Side-chain changes in a minibinder against barrier-to-autointegration factor

The target was barrier-to-autointegration factor: MSSTSQKHRDFVAEPMGEKPVGSLAGIGDVLGRKLEEKGFDKAYVVLGQFLVLRKDEELFREWLKETCGANAKQSRDCSGCLREWCDAFL

The starting design was an 88-residue minibinder: GKKLTLKTKDYEIEFEFEDESEDTEELIDWFEELLEVYKKFIEIFEKEGLLKSVERSLKFFKELVIRYFRAKGVDIKITLEEEEEEEE

Folding the sequences together gives this model.
Amino acid sequence: MSSTSQKHRDFVAEPMGEKPVGSLAGIGDVLGRKLEEKGFDKAYVVLGQFLVLRKDEELFREWLKETCGANAKQSRDCSGCLREWCDAFL
Amino acid sequence: GKKLTLKTKDYEIEFEFEDESEDTEELIDWFEELLEVYKKFIEIFEKEGLLKSVERSLKFFKELVIRYFRAKGVDIKITLEEEEEEEE
């Protein structure tokens, strides 16, 4: 069995559309709420930040930790989810 | 300064870098590549007819880019314009 979650597989299976930020792997209700408070309510807004920082993904993961309190696993899951989506559709 | 332009169906964004040091040149080249990728992202939303999401994405992208370059010590000026249509 792959180590990727069903949430990860669901997210990367199609264009993200207007899916909420909580659709991202690693981002549950608590982290999603904190991101929404900062204006990152949709997955596509977080993708914008990921793209700006994608040359240095560690900066994206640090930003995520500082912005919503993600731990190391949650931030890796989120960045990996976004990277795979980009590989599939961009 | 150096100018880069992102054109979408309904919007045009200009990115102007005020002064360029040799340290800034590589960052600008990377940013030009980023814009090509970001345009593809916007095109997906345009094809799906999600025009308000396009507008919101571009406004947020502008803010994120400003913050990114400020953190790098690079001055950048960004202009976002909506293409106006003439009434028929």

Nothing here was measured; all structures and effects on binding were predicted.

The first variant changed binder phenylalanine 45 to leucine and arginine 56 to lysine, and was predicted to bind far less tightly than the starting design, which remained the current lead. In the first helix, Phe45 had rested against target Gly17 and Tyr44, whereas leucine only grazed Gly17. In the second helix, lysine kept the salt bridge to target Asp41 but lost arginine's hydrogen bond to the backbone of target Gly39. Either loss could have been responsible.

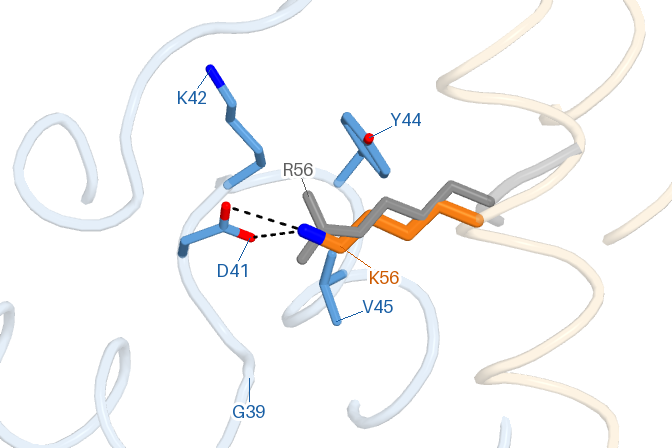
Arginine 56 to lysine near target Gly39, Asp41 and Val45, with the old side chain gray, the new one orange and target residues blue. These views use one predicted model apiece and draw its polar contacts as dashes; the text counts only contacts that most of the models share.

With tryptophan 30 changed to glutamate, the design was expected to be a superior binder, and it became the current lead. The indole, on the first helix, had lain against target Val52 and Lys55. Glutamate only brushed target Arg54, but nearby binder Glu33 gained a salt bridge to target Lys55. A flexible polar residue may have suited this charged edge better than a bulky ring.

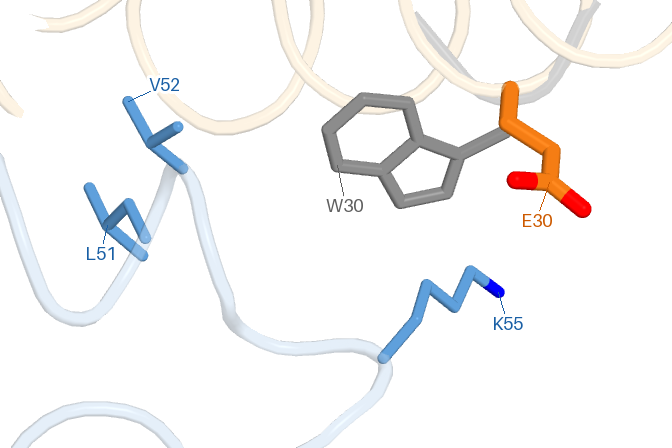
Tryptophan 30 to glutamate near target Leu51, Val52 and Lys55.

Changing arginine 56 to threonine and tyrosine 68 to alanine gave an estimated affinity far below that of the current lead. Arg56 had engaged target Gly39, Asp41 and Tyr44, while Tyr68 had covered target Val52 and Leu53. The variant could not be placed reliably on the target, perhaps because the second helix had lost a hold near each end.

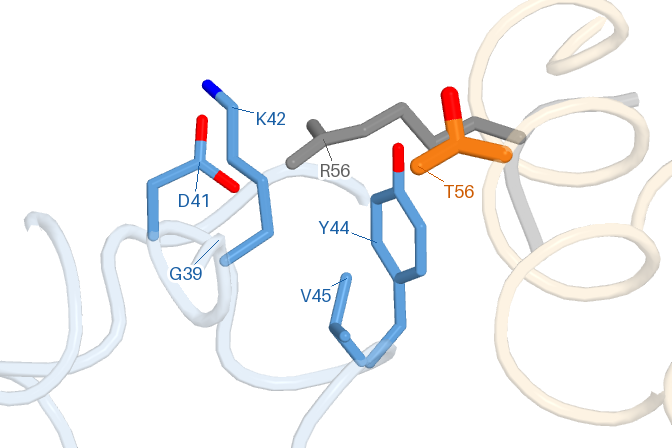
Arginine 56 to threonine, overlaid on the earlier pose near target Gly39, Asp41 and Tyr44.

Against the current lead, the variant with glutamate 48 to aspartate and arginine 56 to tryptophan lost heavily on predicted affinity. No dependable bound structure emerged. Glu48 had only skimmed target Pro15 and Gly17, so tryptophan, which could not replace the salt bridge to target Asp41, was the likelier cause, although it was not tested alone.

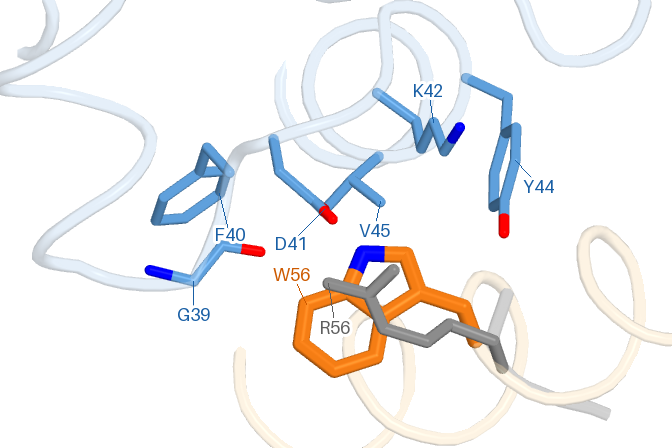
Arginine 56 to tryptophan, overlaid on the earlier pose near target Gly39, Asp41 and Tyr44.

Taken alone, serine 53 to alanine was predicted to make binding less tight than in the current lead. Alanine kept this second-helix position against target Tyr44 but had no hydroxyl for the hydrogen bond to target Glu18, a plausible reason for the decline. Other contacts also lapsed, including the salt bridge from binder Glu33 to target Lys55.

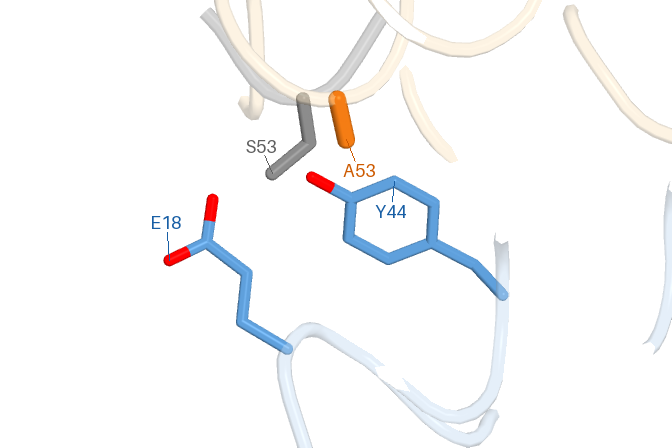
Serine 53 to alanine beside target Glu18 and Tyr44.

With valine 37 to aspartate, isoleucine 44 to methionine and phenylalanine 60 to glutamate installed, the design was modelled as a superior binder and became the current lead. Asp37 exchanged a contact with target Leu90 for a salt bridge to target Lys55, taking over from binder Glu33. The longer Met44 kept target Phe89 and also reached Pro15 and Trp85. Glu60 stayed against target Val45 but gave up Gly39 and Phe40. Charge pairing and wider hydrophobic contact may both have helped, but their shares could not be separated.

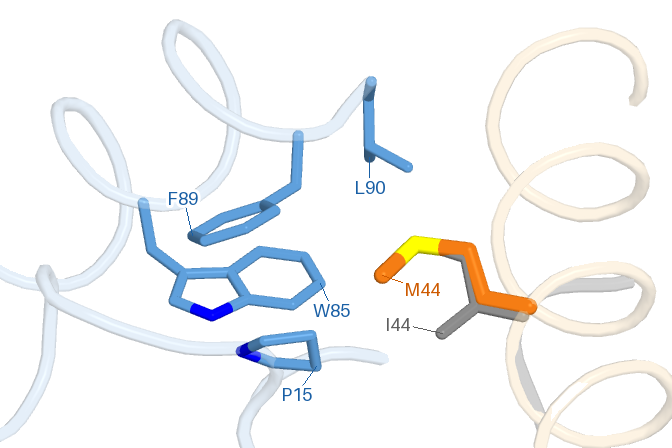
Isoleucine 44 to methionine among target Pro15, Trp85 and Phe89.

The affinity of the aspartate 37 to tyrosine variant was estimated to be much lower than that of the current lead. The ring reached target Leu90, but the salt bridge to target Lys55 disappeared, and binder Glu30 and Leu34 lost their packing against target Arg54. A small acid therefore seemed more useful here than added hydrophobic surface.

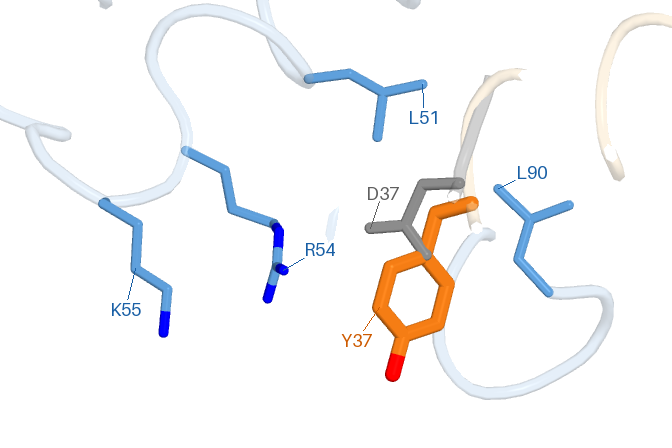
Aspartate 37 to tyrosine near target Arg54, Lys55 and Leu90.

A variant combining isoleucine 13 to serine, phenylalanine 41 to valine and leucine 64 to methionine lost to the current lead on computed affinity. Phe41, in the first helix, had sat among target Met16, Tyr44, Leu47 and Trp85; valine kept only Leu47 of these and added Leu90. Met64 retained leucine's partners and added target Val45. Position 13 lay in a strand with no lasting target contact, where serine might have affected the fold. No single cause could be assigned.

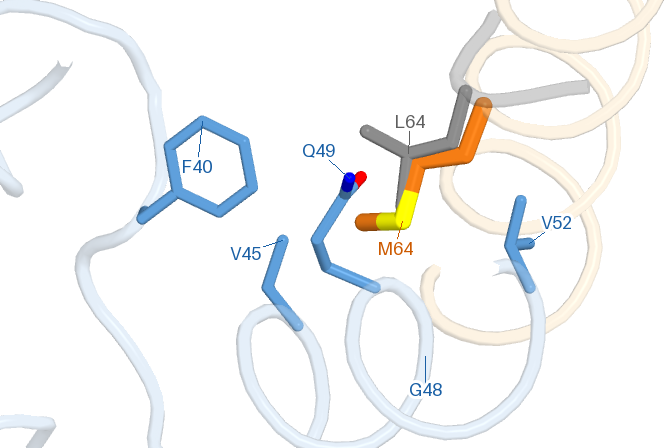
Leucine 64 to methionine near target Phe40, Val45, Gly48 and Gln49.

On its own, tyrosine 38 to leucine was predicted to give much weaker binding than the current lead. Tyrosine had reached from the first helix to target Leu51, which the shorter leucine scarcely met. Binder Leu34 also slipped from target Arg54, and binder Phe61 from target Val52, suggesting that leucine fitted poorly among these particular neighbours.

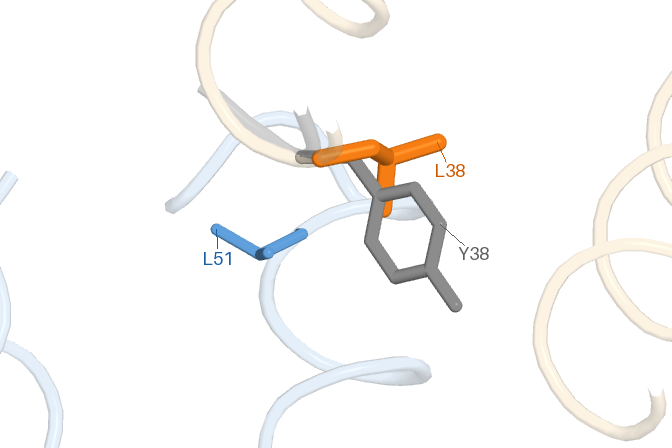
Tyrosine 38 to leucine beside target Leu51.

With leucine 34 to valine and tyrosine 38 to leucine installed together, the design was expected to be a superior binder, and both mutations passed into the current lead. Val34 kept the contacts with target Leu51, Val52 and Arg54, and Leu38 now settled against Leu51. Binder Phe31 gained target Val52, while binder Asp37 gained target Leu51 and Leu90. Only Val34 distinguished this variant from the preceding one, so it accounted for the reversal, possibly because a smaller residue one turn away let the helix seat more closely.

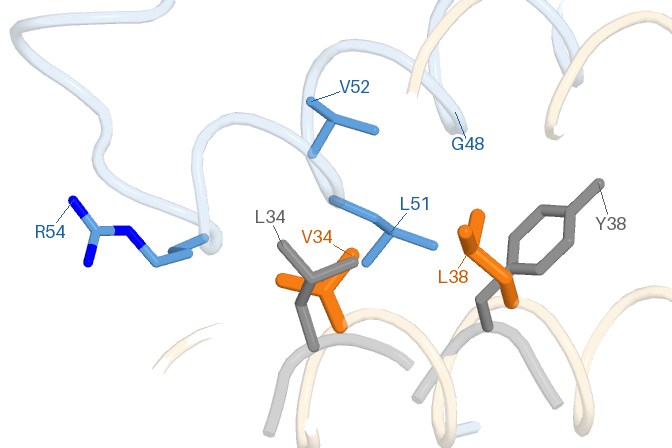
Leucine 34 to valine and tyrosine 38 to leucine near target Leu51, Val52 and Arg54.

For serine 53 to alanine with leucine 64 to glutamine, the estimated affinity was lower than that of the current lead. Leu64 had lain against target Phe40, Gly48 and Gln49, whereas glutamine formed hydrogen bonds to the target backbone at Val45 and Gln49. Ala53 again forfeited the hydrogen bond to target Glu18, and its earlier result suggested that it contributed to the loss.

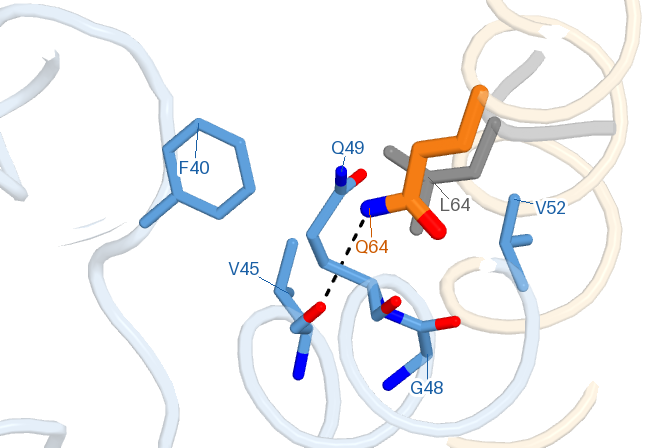
Leucine 64 to glutamine near target Phe40, Val45 and Gln49.

Against the current lead, valine 34 to phenylalanine lost by a wide margin on predicted affinity. The ring still met target Leu51 and Val52 but not Arg54, and binder Phe31 and Leu38 lost their respective contacts with target Val52 and Leu51. Bulk at this position appeared to hold its neighbours off the surface.

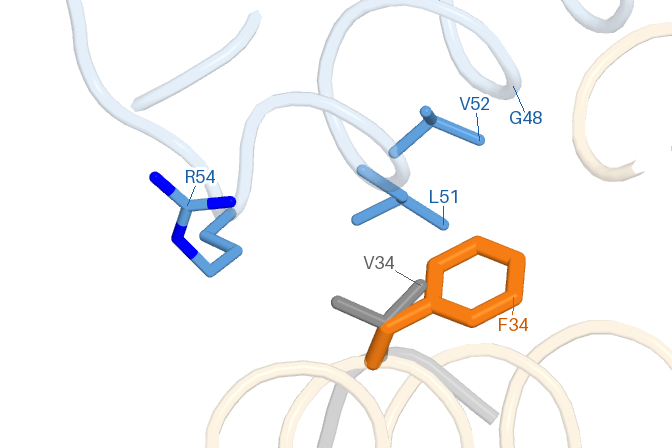
Valine 34 to phenylalanine near target Leu51, Val52 and Arg54.

The variant with valine 34 to aspartate and phenylalanine 61 to tyrosine was predicted to bind far less tightly than the current lead. Its position on the target was too uncertain to read contacts from. Aspartate would have brought a charge against nonpolar target Leu51 and Val52, and tyrosine a hydroxyl to where Phe61 had met target Tyr44 and Gly48. Either group could have been costly to bury.

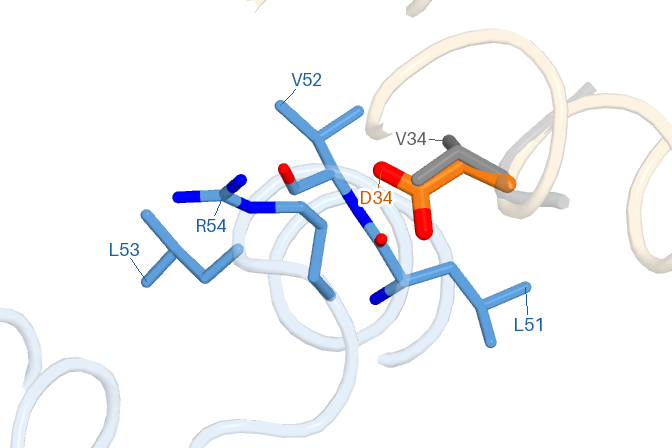
Valine 34 to aspartate, overlaid on the earlier pose near target Leu51, Val52 and Arg54.

With glutamate 30 to arginine and phenylalanine 31 to methionine installed, the design was modelled as a roughly equivalent binder, and the current lead was retained. The salt bridge from Glu30 to target Arg54 gave way to a close approach of like charges, and Met31 made only glancing contact with target Val52. These apparent losses did not explain the tie, though they hinted that this edge was tolerant.

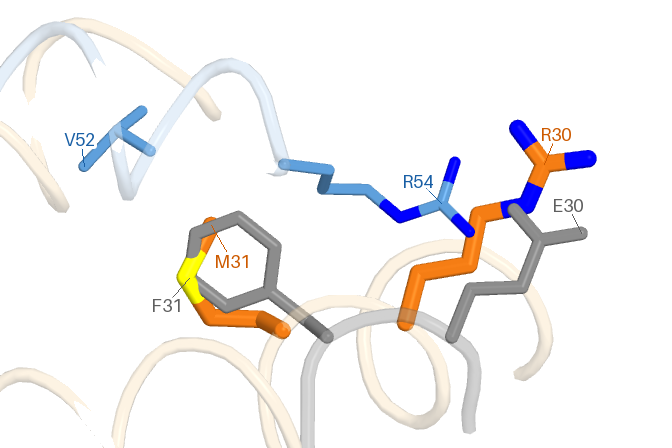
Glutamate 30 to arginine and phenylalanine 31 to methionine beside target Val52 and Arg54.

Changing serine 53 to histidine and leucine 64 to tyrosine put the estimated affinity far below that of the current lead. No trustworthy bound arrangement was found. Both mutations introduced rings, one in place of the small hydrogen-bond donor to target Glu18 and the other over target Gly48, so crowding at either site was a possible cause.

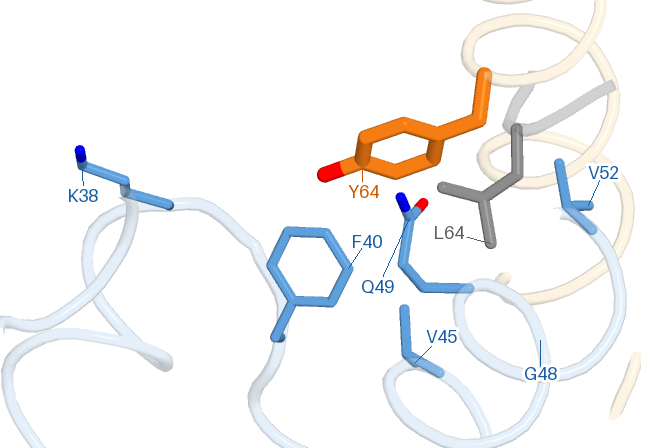
Leucine 64 to tyrosine, overlaid on the earlier pose near target Phe40, Gly48 and Gln49.

The tyrosine 68 to phenylalanine variant roughly tied with the current lead on predicted affinity and was not carried forward. The ring remained against target Val52 and also met Leu53. The hydroxyl therefore seemed to contribute little.

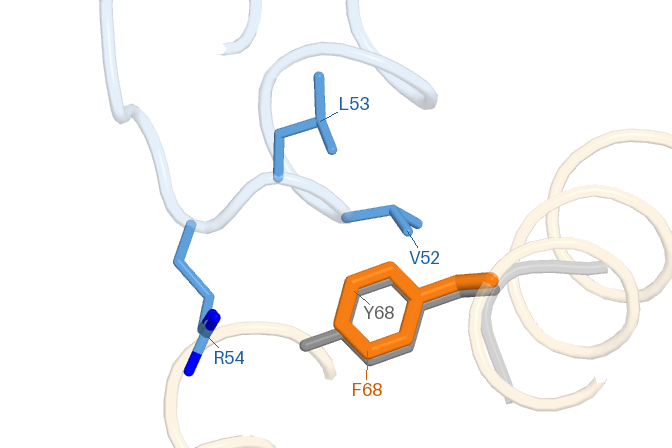
Tyrosine 68 to phenylalanine near target Val52, Leu53 and Arg54.

Taken together, glutamate 30 to aspartate and glutamate 60 to methionine were predicted to make binding far less tight than in the current lead. The shorter Asp30 touched target Arg54 without forming the salt bridge, and Met60 kept the contact with target Val45. Binder Phe31 and Phe61 lost target Val52 and Tyr44, respectively. Since that salt bridge had been dispensable earlier, removing the charge at position 60 may have mattered, but the contacts did not account for so large a fall.

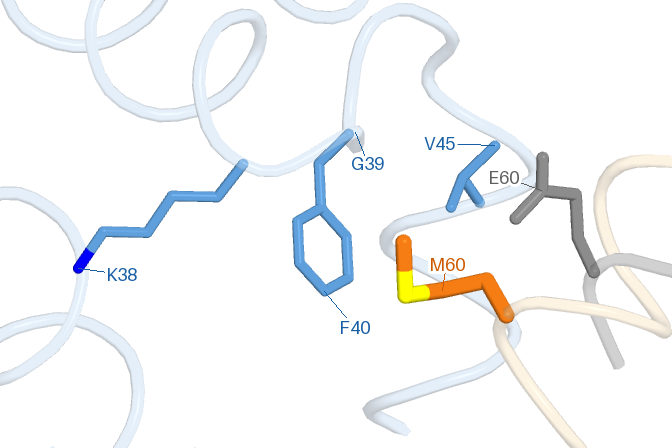
Glutamate 60 to methionine near target Lys38, Phe40 and Val45.

With binder glutamate 18 to phenylalanine, phenylalanine 41 to valine and leucine 64 to glutamine installed, the design was expected to be an approximately equivalent binder, and the current lead stood. Binder position 18, in a loop, made no persistent target contact either way. Val41 retained only target Leu47, while Gln64 again formed hydrogen bonds to the target backbone at Val45 and Gln49, and binder Arg56 regained its bond to target Gly39. These polar gains may have offset the lost aromatic packing.

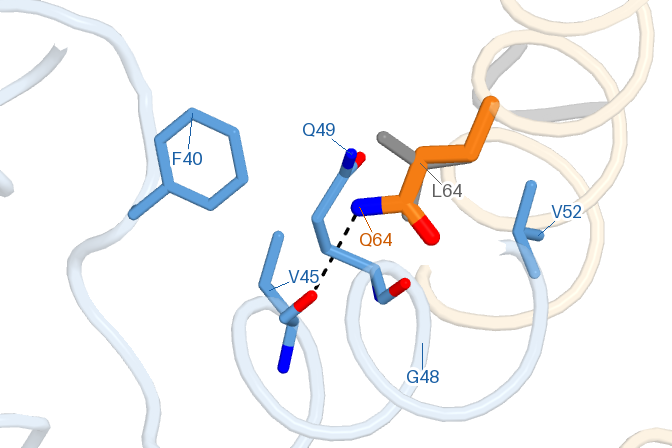
Leucine 64 to glutamine beside target Val45, Gly48 and Gln49.

The affinity of the leucine 38 to proline variant was estimated to be far lower than that of the current lead. Leucine had rested on target Leu51, whereas the variant yielded no reliable complex. Proline lacks a backbone amide hydrogen and probably distorted the first helix in the middle of its binding face.

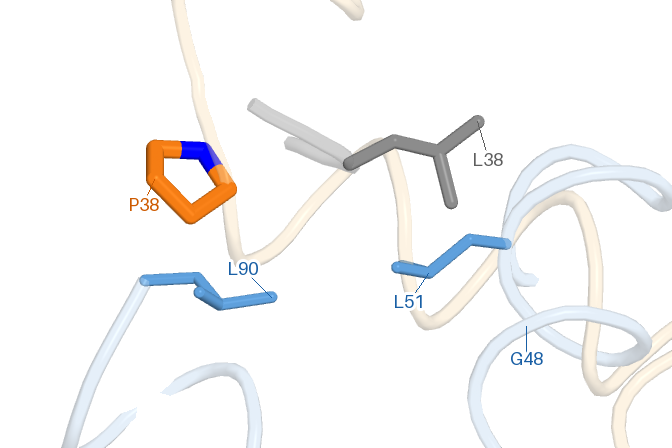
Leucine 38 to proline, overlaid on the earlier pose near target Gly48, Leu51 and Leu90.

The best design overall carried tryptophan 30 to glutamate, leucine 34 to valine, valine 37 to aspartate, tyrosine 38 to leucine, isoleucine 44 to methionine and phenylalanine 60 to glutamate. It was predicted to bind far better than the starting design, through a confidently modelled interface.

Its sequence was: GKKLTLKTKDYEIEFEFEDESEDTEELIDEFEEVLEDLKKFIEMFEKEGLLKSVERSLKEFKELVIRYFRAKGVDIKITLEEEEEEEE

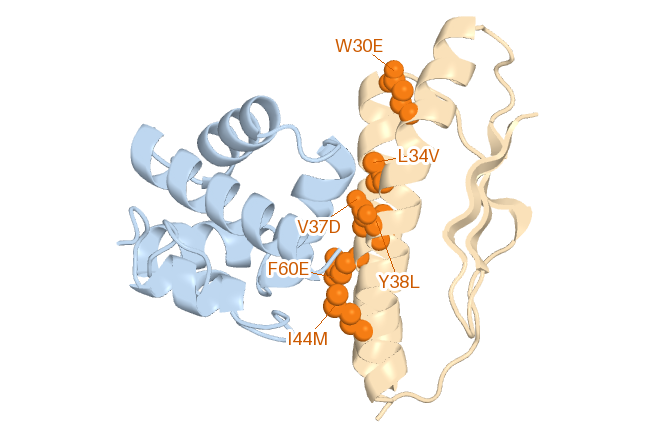
The whole final complex, with the target pale blue, the binder pale orange and side chains that differ from the start as orange spheres.

The predictions favored two helices laying nonpolar side chains over target Tyr44, Leu47, Gly48, Leu51, Val52 and Trp85, with polar partners around them. On the binder's first helix, they favored a small hydrophobic Val34, with Leu38 succeeding only in its company, and an acid at 37 facing target Lys55. Phe41, Met44 and Phe45 extended the nonpolar surface, although valine at 41 was tolerated in one combination. On the second helix, the preferred binder had Ser53 donating a hydrogen bond to target Glu18, Arg56 paired with target Asp41, glutamate at 60, phenylalanine at 61, leucine or possibly glutamine at 64, and tyrosine or phenylalanine at 68.

The predictions disfavored tryptophan at binder position 30, phenylalanine at 34, tyrosine at 37, proline at 38 and loss of the hydroxyl at 53. Replacing Arg56 or Glu60, shrinking Phe45, placing an acid at 34 and putting rings at 53 and 64 also accompanied large predicted losses, though only in variants with more than one mutation.